Nanobody substitutions against a Clostridium head-tail connector protein

The nanobody covers a mostly helical surface of the Clostridium head-tail connector protein, where small residues and exposed aromatic rings lie beside a pair of acidic side chains. All structures and binding outcomes described here are computed predictions, not measurements.

Target sequence: MELKDIKEYLRLDPEDIDEDIAVSSFLSAAKSYIFTATGINTELYESLNNEAKELYNLAIKLLVSEWYSNRCVNAVHAAKLSFSLDAILTALETEYWRIKNESRNT

Starting nanobody: QVQLVESGGGLVQAEGSLRLSCLVSGDISGLNAAGWYRQAPGKQREFVARIFRSGRTEYADSVRGRFTISKDNSKKTLYLQMGSLQPEDTAVYYCRLLLLLDYWGQGTQVTVSS

Modelled complex:
């Protein structure tokens, strides 16, 4: 997941660089958040199957979108995001433990 | 608004034990993760232990078998039980909670004398 991909998801002009520092900071924070919550870092991401990669990328998009939008805060939106994020993080953690156990057995 | 307050640090002799507490001003039943980190003087902050959403735990290799992370939702408290402490465990210890936002405590000093 690159800065240009997240800008596209946020519907930002790819040539408008005014918010690139802030969006890049949110992207880095989202990767850190997912690693802390699930064990999956950028290196382990490359070994995920396609479905898990899609879930990881969606978690990034949801986190960055939430933090980007909260500059103008909507509490109802935040509550809905938390529910969807819970399910995604649970699925990603399950995949982390499957990979870790498989590695231990080989 | 969530606030984290660590306590239980202090000076202890090598091979001793301490229990760190992290009191949370808020409901922690919806945690995405919780953990402890530490920073020794002149070093980067490093991972110590975490509890995942599933309740499974993971530890840094340097503390595995000596430290135990736990939480008590009714007391809104995260714990780190530290045993067989060594001088190399000397650091400021920080609790971290992942709710919707990422929260850090102020840190508590642990000093292990030889």
């Amino acid at each position: 997941m690159e800065l240009k991909d997240i800008k596209e998801y946020l519907r930002l002009d790819p040539e408008d660089i005014d918010e690139d520092i802030a969006v890049s900071s949110f992207l880095s924070a989202a990767k850190s958040y997912i690693f802390t919550a699930t064990g999956i870092n950028t290196e382990l991401y490359e070994s995920l199957n396609n479905e898990a990669k899609e879930l990881y990328n969606l978690a990034i998009k949801l986190l960055v979108s939430e933090w980007y939008s909260n500059r103008c805060v909507n509490a109802v939106h935040a509550a809905k995001l938390s529910f969807s994020l819970d399910a995604i993080l649970t699925a990603l953690e399950t995949e982390y433990w499957r990979i870790k156990n498989e590695s231990r057995n080989t | 608004q969530v606030q984290l307050v660590e306590s239980g640090g202090g000076l202890v002799q090598a091979e001793g034990s301490l229990r760190l507490s992290c009191l949370v001003s808020g409901d922690i039943s919806g945690l995405n993760a919780a953990g402890w980190y530490r920073q020794a003087p002149g070093k980067q902050r490093e991972f110590v232990a975490r509890i995942f959403r599933s309740g499974r735990t993971e530890y840094a290799d340097s503390v595995r078998g000596r430290f135990t992370i736990s939480k008590d939702n009714s007391k809104k408290t995260l714990y780190l039980q530290m045993g067989s402490l060594q001088p190399e465990d000397t650091a400021v210890y920080y609790c971290r909670l992942l709710l919707l936002l990422d929260y850090w405590g102020q840190g508590t000093q642990v000093t292990v004398s030889s």

Numbering is sequential along each chain and follows no antibody scheme. In the starting binder, Asn32 of CDR1 hydrogen-bonds to target Tyr33. In CDR2, Phe52 lies against target Ala37, Thr38, Glu93, Tyr96 and Trp97, while Arg53 and Ser54 engage the target's acidic Asp86 and Glu93. In CDR3, Leu98 rests on target Tyr33, Thr36 and Ala37. Each mutant is made from, and compared with, the reference: the best design so far, initially the starting nanobody. Substituted residues always belong to the binder.

Mutant 1. With asparagine in place of Ser54, methionine in place of Arg56 and isoleucine in place of Leu99, binding is expected to weaken greatly. In the reference, Ser54 hydrogen-bonds to target Glu93, Arg56 lies against target Trp97, and the Leu99 backbone bonds to target Tyr33. The mutant cannot be placed reliably on the target, so its contacts offer no explanation. It is dropped.

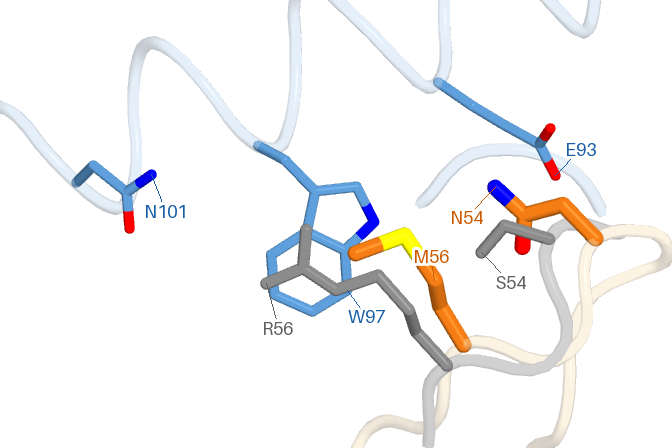
Asparagine in place of Ser54 and methionine in place of Arg56 near target Glu93, Trp97 and Asn101, with old side chains gray, new ones orange and target residues blue. Here and below, any dashes link polar atoms that lie close in one sampled model; the text goes by what most predictions agree on, which may be fewer bonds.

Mutant 2. Predicted binding with alanine in place of Ser54, isoleucine in place of Arg56 and serine in place of Leu98 is far weaker. No dependable structure emerges. Alanine lacks a hydroxyl to offer target Glu93, and serine has little of the nonpolar surface that leucine lays over target Tyr33, Thr36 and Ala37. Either loss could matter, and the starting design remains the reference.

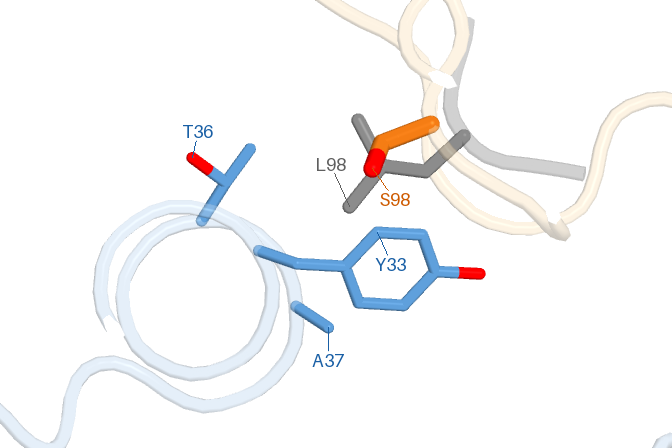
Serine in place of Leu98, laid onto the earlier design's pose, with target Tyr33, Thr36 and Ala37.

Mutant 3. Arginine in place of Asn32 and phenylalanine in place of Leu101 together improve modelled binding, and both are carried forward. Asn32 bonds to target Tyr33 and touches target Leu89. Arginine gives up that bond but keeps Leu89, reaches target Leu81, and adds a salt bridge to target Asp86 and a hydrogen bond to target Thr90. Phe101 only grazes target Trp67, and CDR2 sheds some contacts. The long, positively charged arginine suits this partly acidic, partly nonpolar patch and is the likelier contributor, though it is not tested alone.

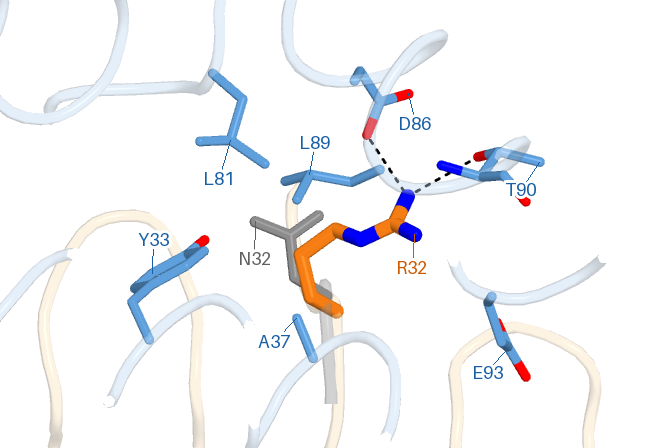
Arginine in place of Asn32, with target Tyr33, Leu81, Asp86, Leu89 and Thr90.

Mutant 4. The variant with lysine in place of Arg53 is predicted to associate more readily than the reference, and replaces it. Both side chains form a salt bridge with target Asp86, so the local contacts do not explain the gain. A new hydrogen bond from the binder's Leu100 backbone to target Trp67 may reflect a small shift in how the nanobody sits.

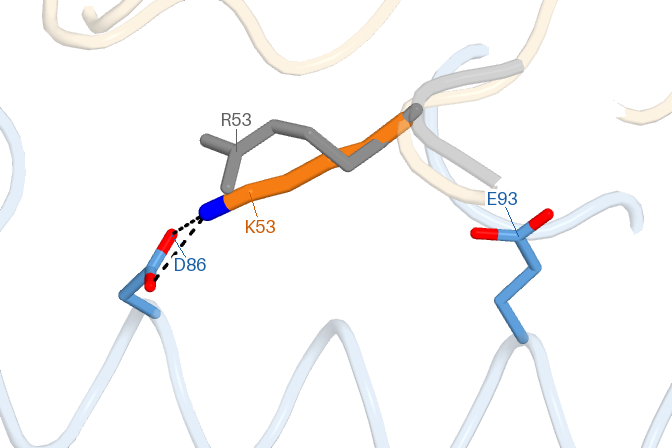
Lysine in place of Arg53, with target Asp86 and Glu93.

Mutant 5. With isoleucine in place of Arg32 and aspartate in place of Ser54, the hold on the target is expected to weaken sharply. The bound arrangement is too uncertain to read. Charge is a plausible cause: isoleucine cannot pair with target Asp86, and aspartate would bring a negative charge next to target Glu93. Neither is kept.

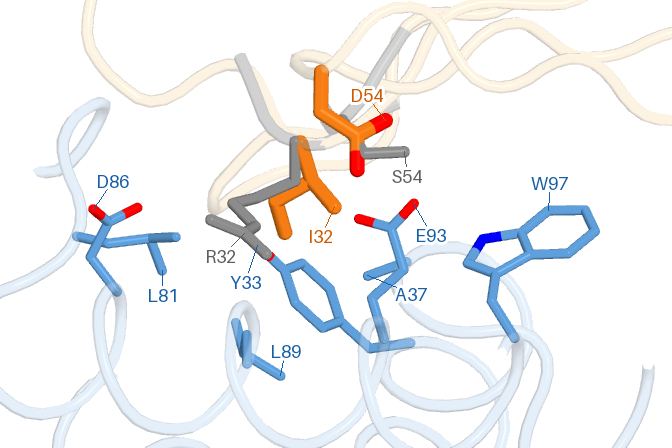
Isoleucine in place of Arg32 and aspartate in place of Ser54, laid onto the earlier design's pose, with target Asp86, Leu89 and Glu93.

Mutant 6. Computed binding with isoleucine in place of Arg32 and arginine in place of Phe101 is much weaker. Ile32 touches target Ala37 and Leu89 but loses the polar links to target Asp86 and Thr90. Phe101, which in this reference rests against target Trp67 and Ala78, gives way to an arginine with no steady partner. Binder Leu100 also leaves target Ala79 and Leu81. Both loops appear to suffer, and the reference stands.

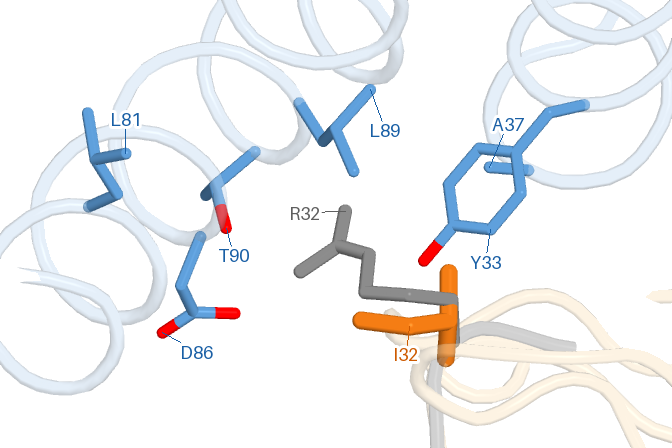
Isoleucine in place of Arg32, with target Ala37, Asp86, Leu89 and Thr90.

Mutant 7. Histidine in place of Phe52 and tyrosine in place of Leu100 greatly worsen predicted binding and are discarded. His52 bonds to the backbone of target Ala37 but no longer covers target Thr38 and Gly39. Tyr100 reaches target Glu66 but loses target Ala78 and the backbone bond to target Trp67. The binder's Ser54 and Phe101 also lose contacts. A more polar ring at 52, a bulkier side chain at 100, or both may disturb the fit.

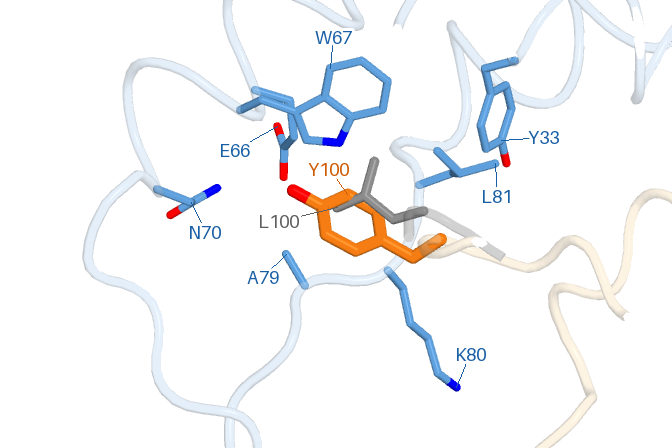
Tyrosine in place of Leu100, with target Glu66, Trp67, Ala79 and Leu81.

Mutant 8. The variant with histidine in place of Phe52 and glutamine in place of Leu99 is predicted to associate far less readily than the reference, and is set aside. Both substitutions make a nonpolar side chain polar, which may be costly where Phe52 spreads across the target from Ala37 to Trp97. Without a trustworthy structure, this remains a guess.

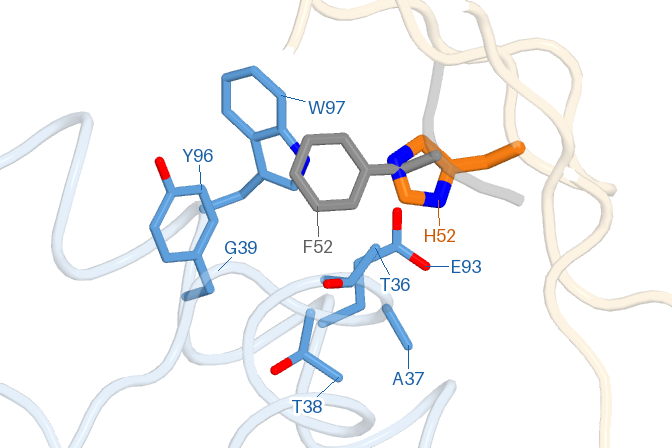
Histidine in place of Phe52, with target Ala37, Thr38, Gly39, Glu93 and Trp97.

Mutant 9. With tryptophan in place of Glu58, methionine in place of Leu100 and tyrosine in place of Phe101, binding is expected to strengthen, and all three enter the reference. Met100 adds contact with target Glu66 and Leu85, loses target Ala78, and trades the backbone bond to target Trp67 for one with the backbone of target Ala79. Its flexible, unbranched chain may follow this surface better. Tyr101 keeps target Trp67 and exchanges target Ala78 for His77. Trp58 only skims the surface, giving up glutamate's hydrogen bond to target Tyr96 and salt bridge to target Lys100. The gain cannot be assigned to any one substitution.

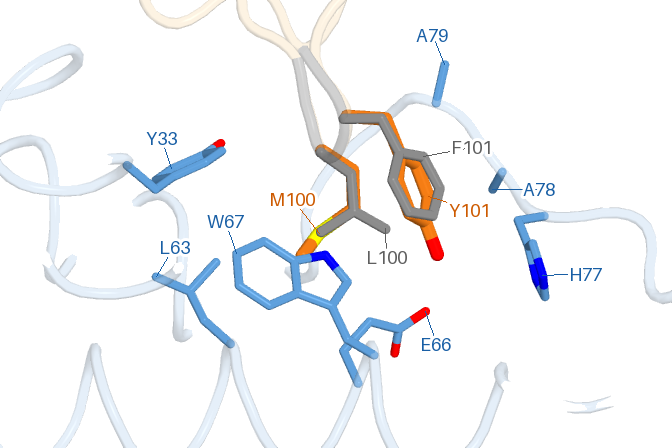
Methionine in place of Leu100 and tyrosine in place of Phe101, with target Glu66, Trp67, His77 and Ala79.

Mutant 10. Predicted binding with asparagine in place of Ser29 is about the same. Serine merely brushes target Lys80, and asparagine makes no lasting contact, so there seems little to lose at this edge of the interface. Ser29 stays.

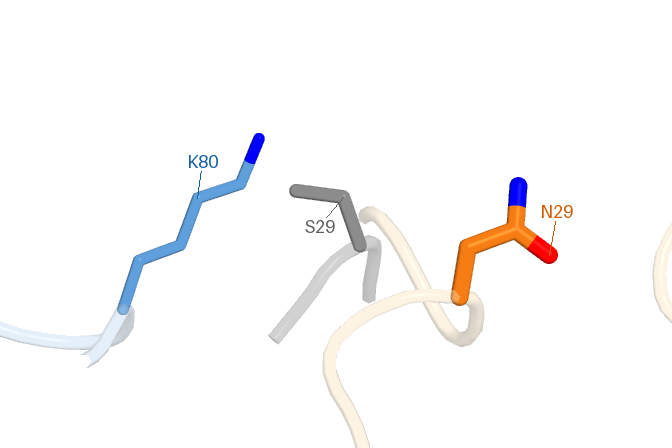
Asparagine in place of Ser29, with target Lys80.

Mutant 11. Histidine in place of Arg32, valine in place of Arg50 and tryptophan in place of Phe52 severely worsen modelled binding, and none is retained. The mutant has no reliable placement. Histidine is shorter than arginine and mostly neutral, so it probably forfeits the salt bridge to target Asp86. Valine may fall short of target Thr36, which Arg50 touches, and tryptophan may crowd the site that phenylalanine fills.

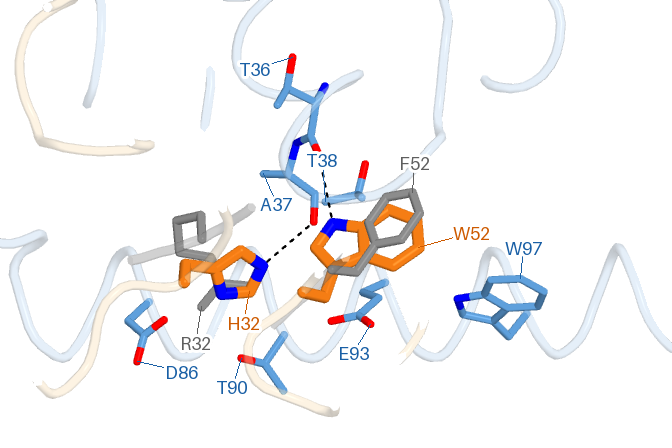
Tryptophan in place of Phe52 and histidine in place of Arg32, with target Ala37, Asp86, Glu93 and Trp97.

Mutant 12. The variant with methionine in place of Arg56 is predicted to associate about as readily as the reference, which keeps arginine. Either side chain lies against target Trp97, suggesting that this contact needs no charge. Binder Tyr101 loses target His77 at no evident cost. The result points toward position 54 or 99 for the loss in mutant 1, although the background differs.

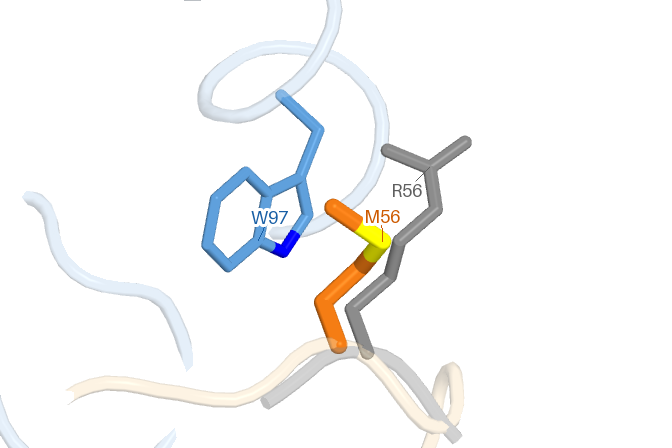
Methionine in place of Arg56, with target Trp97.

Mutant 13. With phenylalanine in place of Thr57, binding is expected to stay essentially unchanged. Both residues make only glancing contact with target Trp97, so the added ring apparently finds nothing to bury itself against. Thr57 is retained.

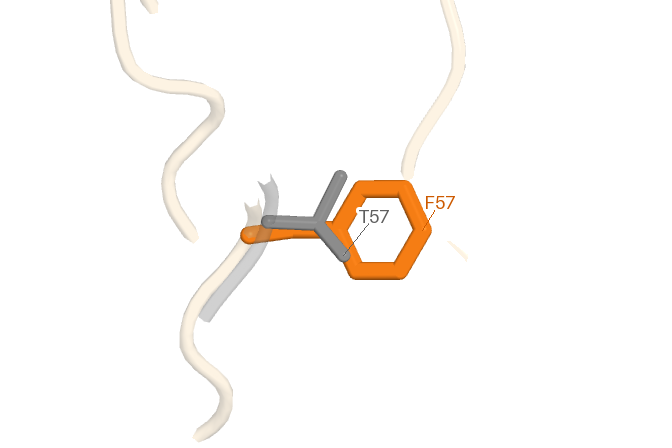
Phenylalanine in place of Thr57, with no target residue close enough to be drawn.

Mutant 14. Computed binding with tyrosine in place of Leu98 is far weaker, and here a single substitution is responsible. Leucine covers target Tyr33, Thr36 and Ala37, whereas tyrosine keeps only Thr36. The binder's Leu99 loses its backbone bond to target Tyr33, its Ala33 leaves target Thr36, and its Met100 leaves target Leu85. New contacts from binder Arg32 to target Ala37 and Glu93 do not compensate. The ring is probably too large for this close fit against the helix, and Leu98 stays.

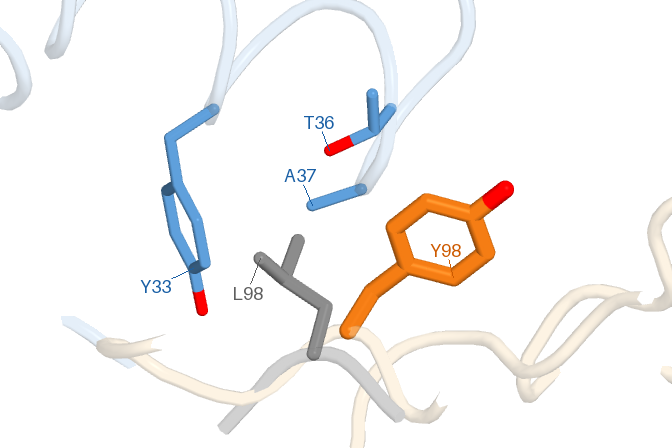
Tyrosine in place of Leu98, with target Tyr33, Thr36 and Ala37.

Mutant 15. Asparagine in place of Arg32, glutamate in place of Trp58 and leucine in place of Tyr101, all returns to starting residues, greatly worsen predicted binding. Glu58 recovers its links to target Tyr96 and Lys100, and Asn32 its bond to target Tyr33. However, position 32 loses target Leu81, Asp86 and Thr90, Leu101 hardly reaches target Trp67, and binder Met100 no longer rests on target Ala79. These losses seem to outweigh the restored bonds, and the reference is unchanged.

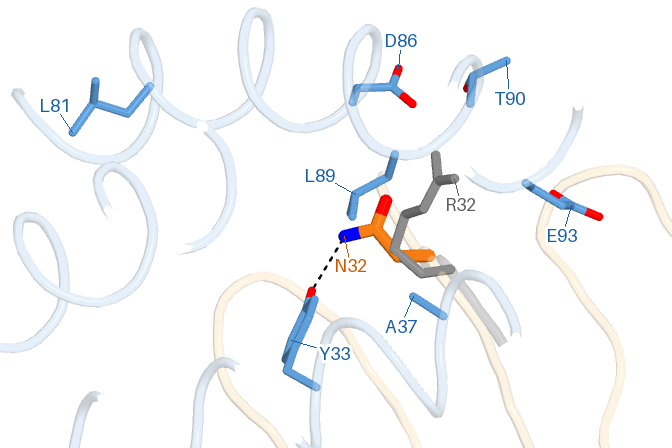
Asparagine in place of Arg32, with target Tyr33, Leu81, Asp86, Leu89 and Thr90.

Mutant 16. The variant with threonine in place of Ser54 and phenylalanine in place of Trp58 is predicted to associate less readily than the reference, and is dropped. Threonine keeps a side-chain hydrogen bond to target Glu93 and presses against it, but the backbone bond disappears, perhaps because the extra methyl group needs room. Phe58 grazes only target Tyr96, where tryptophan also brushes target Trp97 and Lys100. Either substitution could account for the decline.

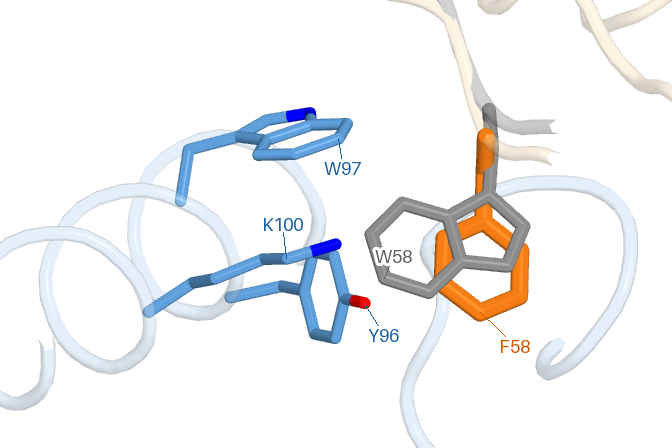
Phenylalanine in place of Trp58, with target Tyr96, Trp97 and Lys100.

Mutant 17. With lysine in place of Arg96, binding is expected to hold at about the same level. The arginine hydrogen-bonds to target Ser32 and Thr36 in the starting design, but in this reference it only skirts Thr36, as does lysine. With charge preserved and little contact at stake, the two appear interchangeable. Arg96 remains.

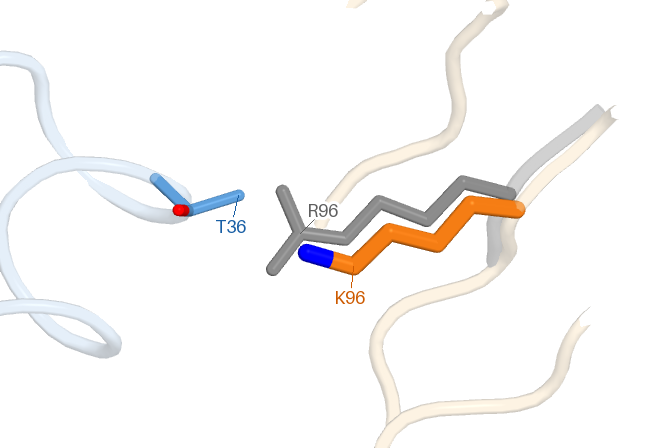
Lysine in place of Arg96, with target Thr36.

Mutant 18. Modelled binding with tryptophan in place of Asp27, histidine in place of Arg32 and isoleucine in place of Leu99 is much weaker. Trp27 loses aspartate's faint contact with target Ala79. His32 hydrogen-bonds to target Asp86 but lacks the salt bridge and the reach to target Leu81 and Thr90. Ile99 loses the backbone bond to target Tyr33 and, like binder Met100, no longer lies against target Ala79. Branching close to the backbone may unsettle CDR3, but this cannot be separated from the losses at position 32. None is kept.

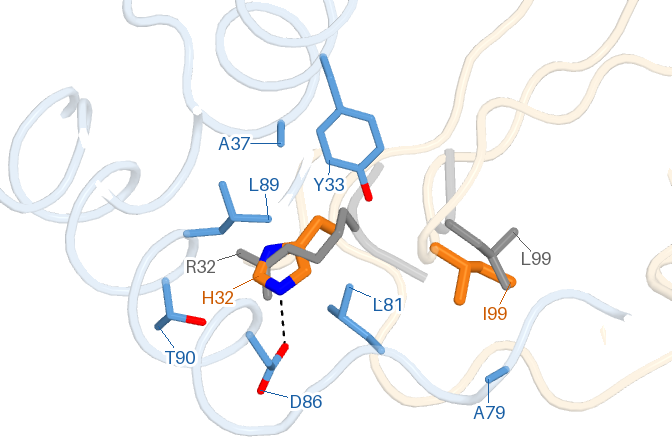
Histidine in place of Arg32 and isoleucine in place of Leu99, with target Tyr33, Ala79, Asp86 and Thr90.

Mutant 19. Aspartate in place of Trp58 worsens predicted binding, so tryptophan stays. Aspartate gains a hydrogen bond to target Tyr96, and the binder's Arg50 and Arg96 gain bonds to target Phe35 and Thr36, respectively. Meanwhile Arg50 lifts off target Thr36, and binder Ser54 loses its backbone bond to target Glu93. Tryptophan's own light contacts do not explain its advantage, which may come from how it positions the rest of CDR2.

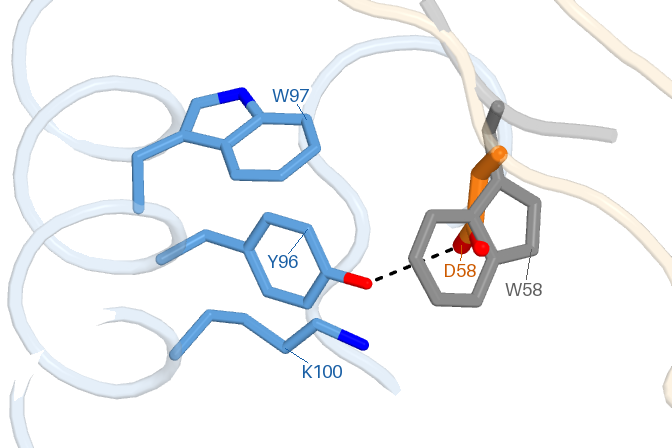
Aspartate in place of Trp58, with target Tyr96, Trp97 and Lys100.

The best design overall is mutant 9, which differs from the start by carrying Arg32, Lys53, Trp58, Met100 and Tyr101. Its predicted binding is far better than that of the starting nanobody, with moderate confidence in the modelled interface.

Final nanobody: QVQLVESGGGLVQAEGSLRLSCLVSGDISGLRAAGWYRQAPGKQREFVARIFKSGRTWYADSVRGRFTISKDNSKKTLYLQMGSLQPEDTAVYYCRLLLMYDYWGQGTQVTVSS

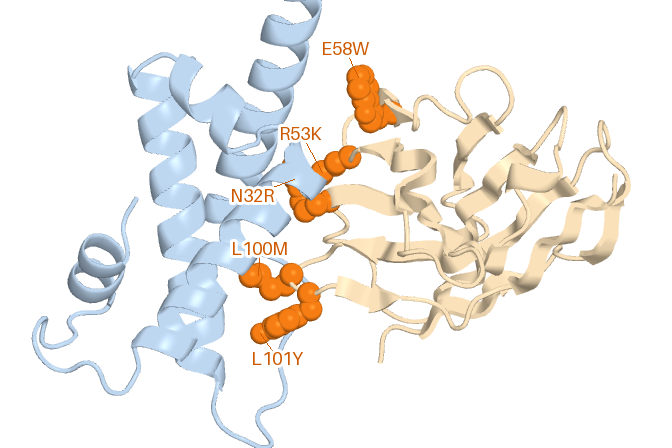
The whole final complex, with the target pale blue, the binder pale orange and the side chains that differ from the start as orange spheres.

The predictions favor a binder that meets target Asp86 with positive charge, through arginine at 32 and lysine at 53. Lysine is the only gain isolated by a single substitution. Every mutant that removes Arg32 fares far worse, though always with other changes present. Nearby, the predictions favor phenylalanine at 52, spanning target Ala37 to Gly39 and Trp97, and a small serine at 54 that bonds to target Glu93 through both backbone and side chain. These two preferences also rest on combined substitutions.

In CDR3, the favored residues are leucine at 98 against target Tyr33, Thr36 and Ala37, leucine at 99 with its backbone bonded to target Tyr33, and a flexible methionine at 100 with an aromatic residue at 101 around target Trp67 and the loop from His77 to Leu81. Binder positions 29, 56, 57 and 96 each tolerate the one substitution tried alone there, without benefit. The predictions argue most directly against tyrosine at 98 and aspartate at 58, and more tentatively against shortening Arg32, replacing Phe52 or Ser54, or disturbing the backbone bond at Leu99.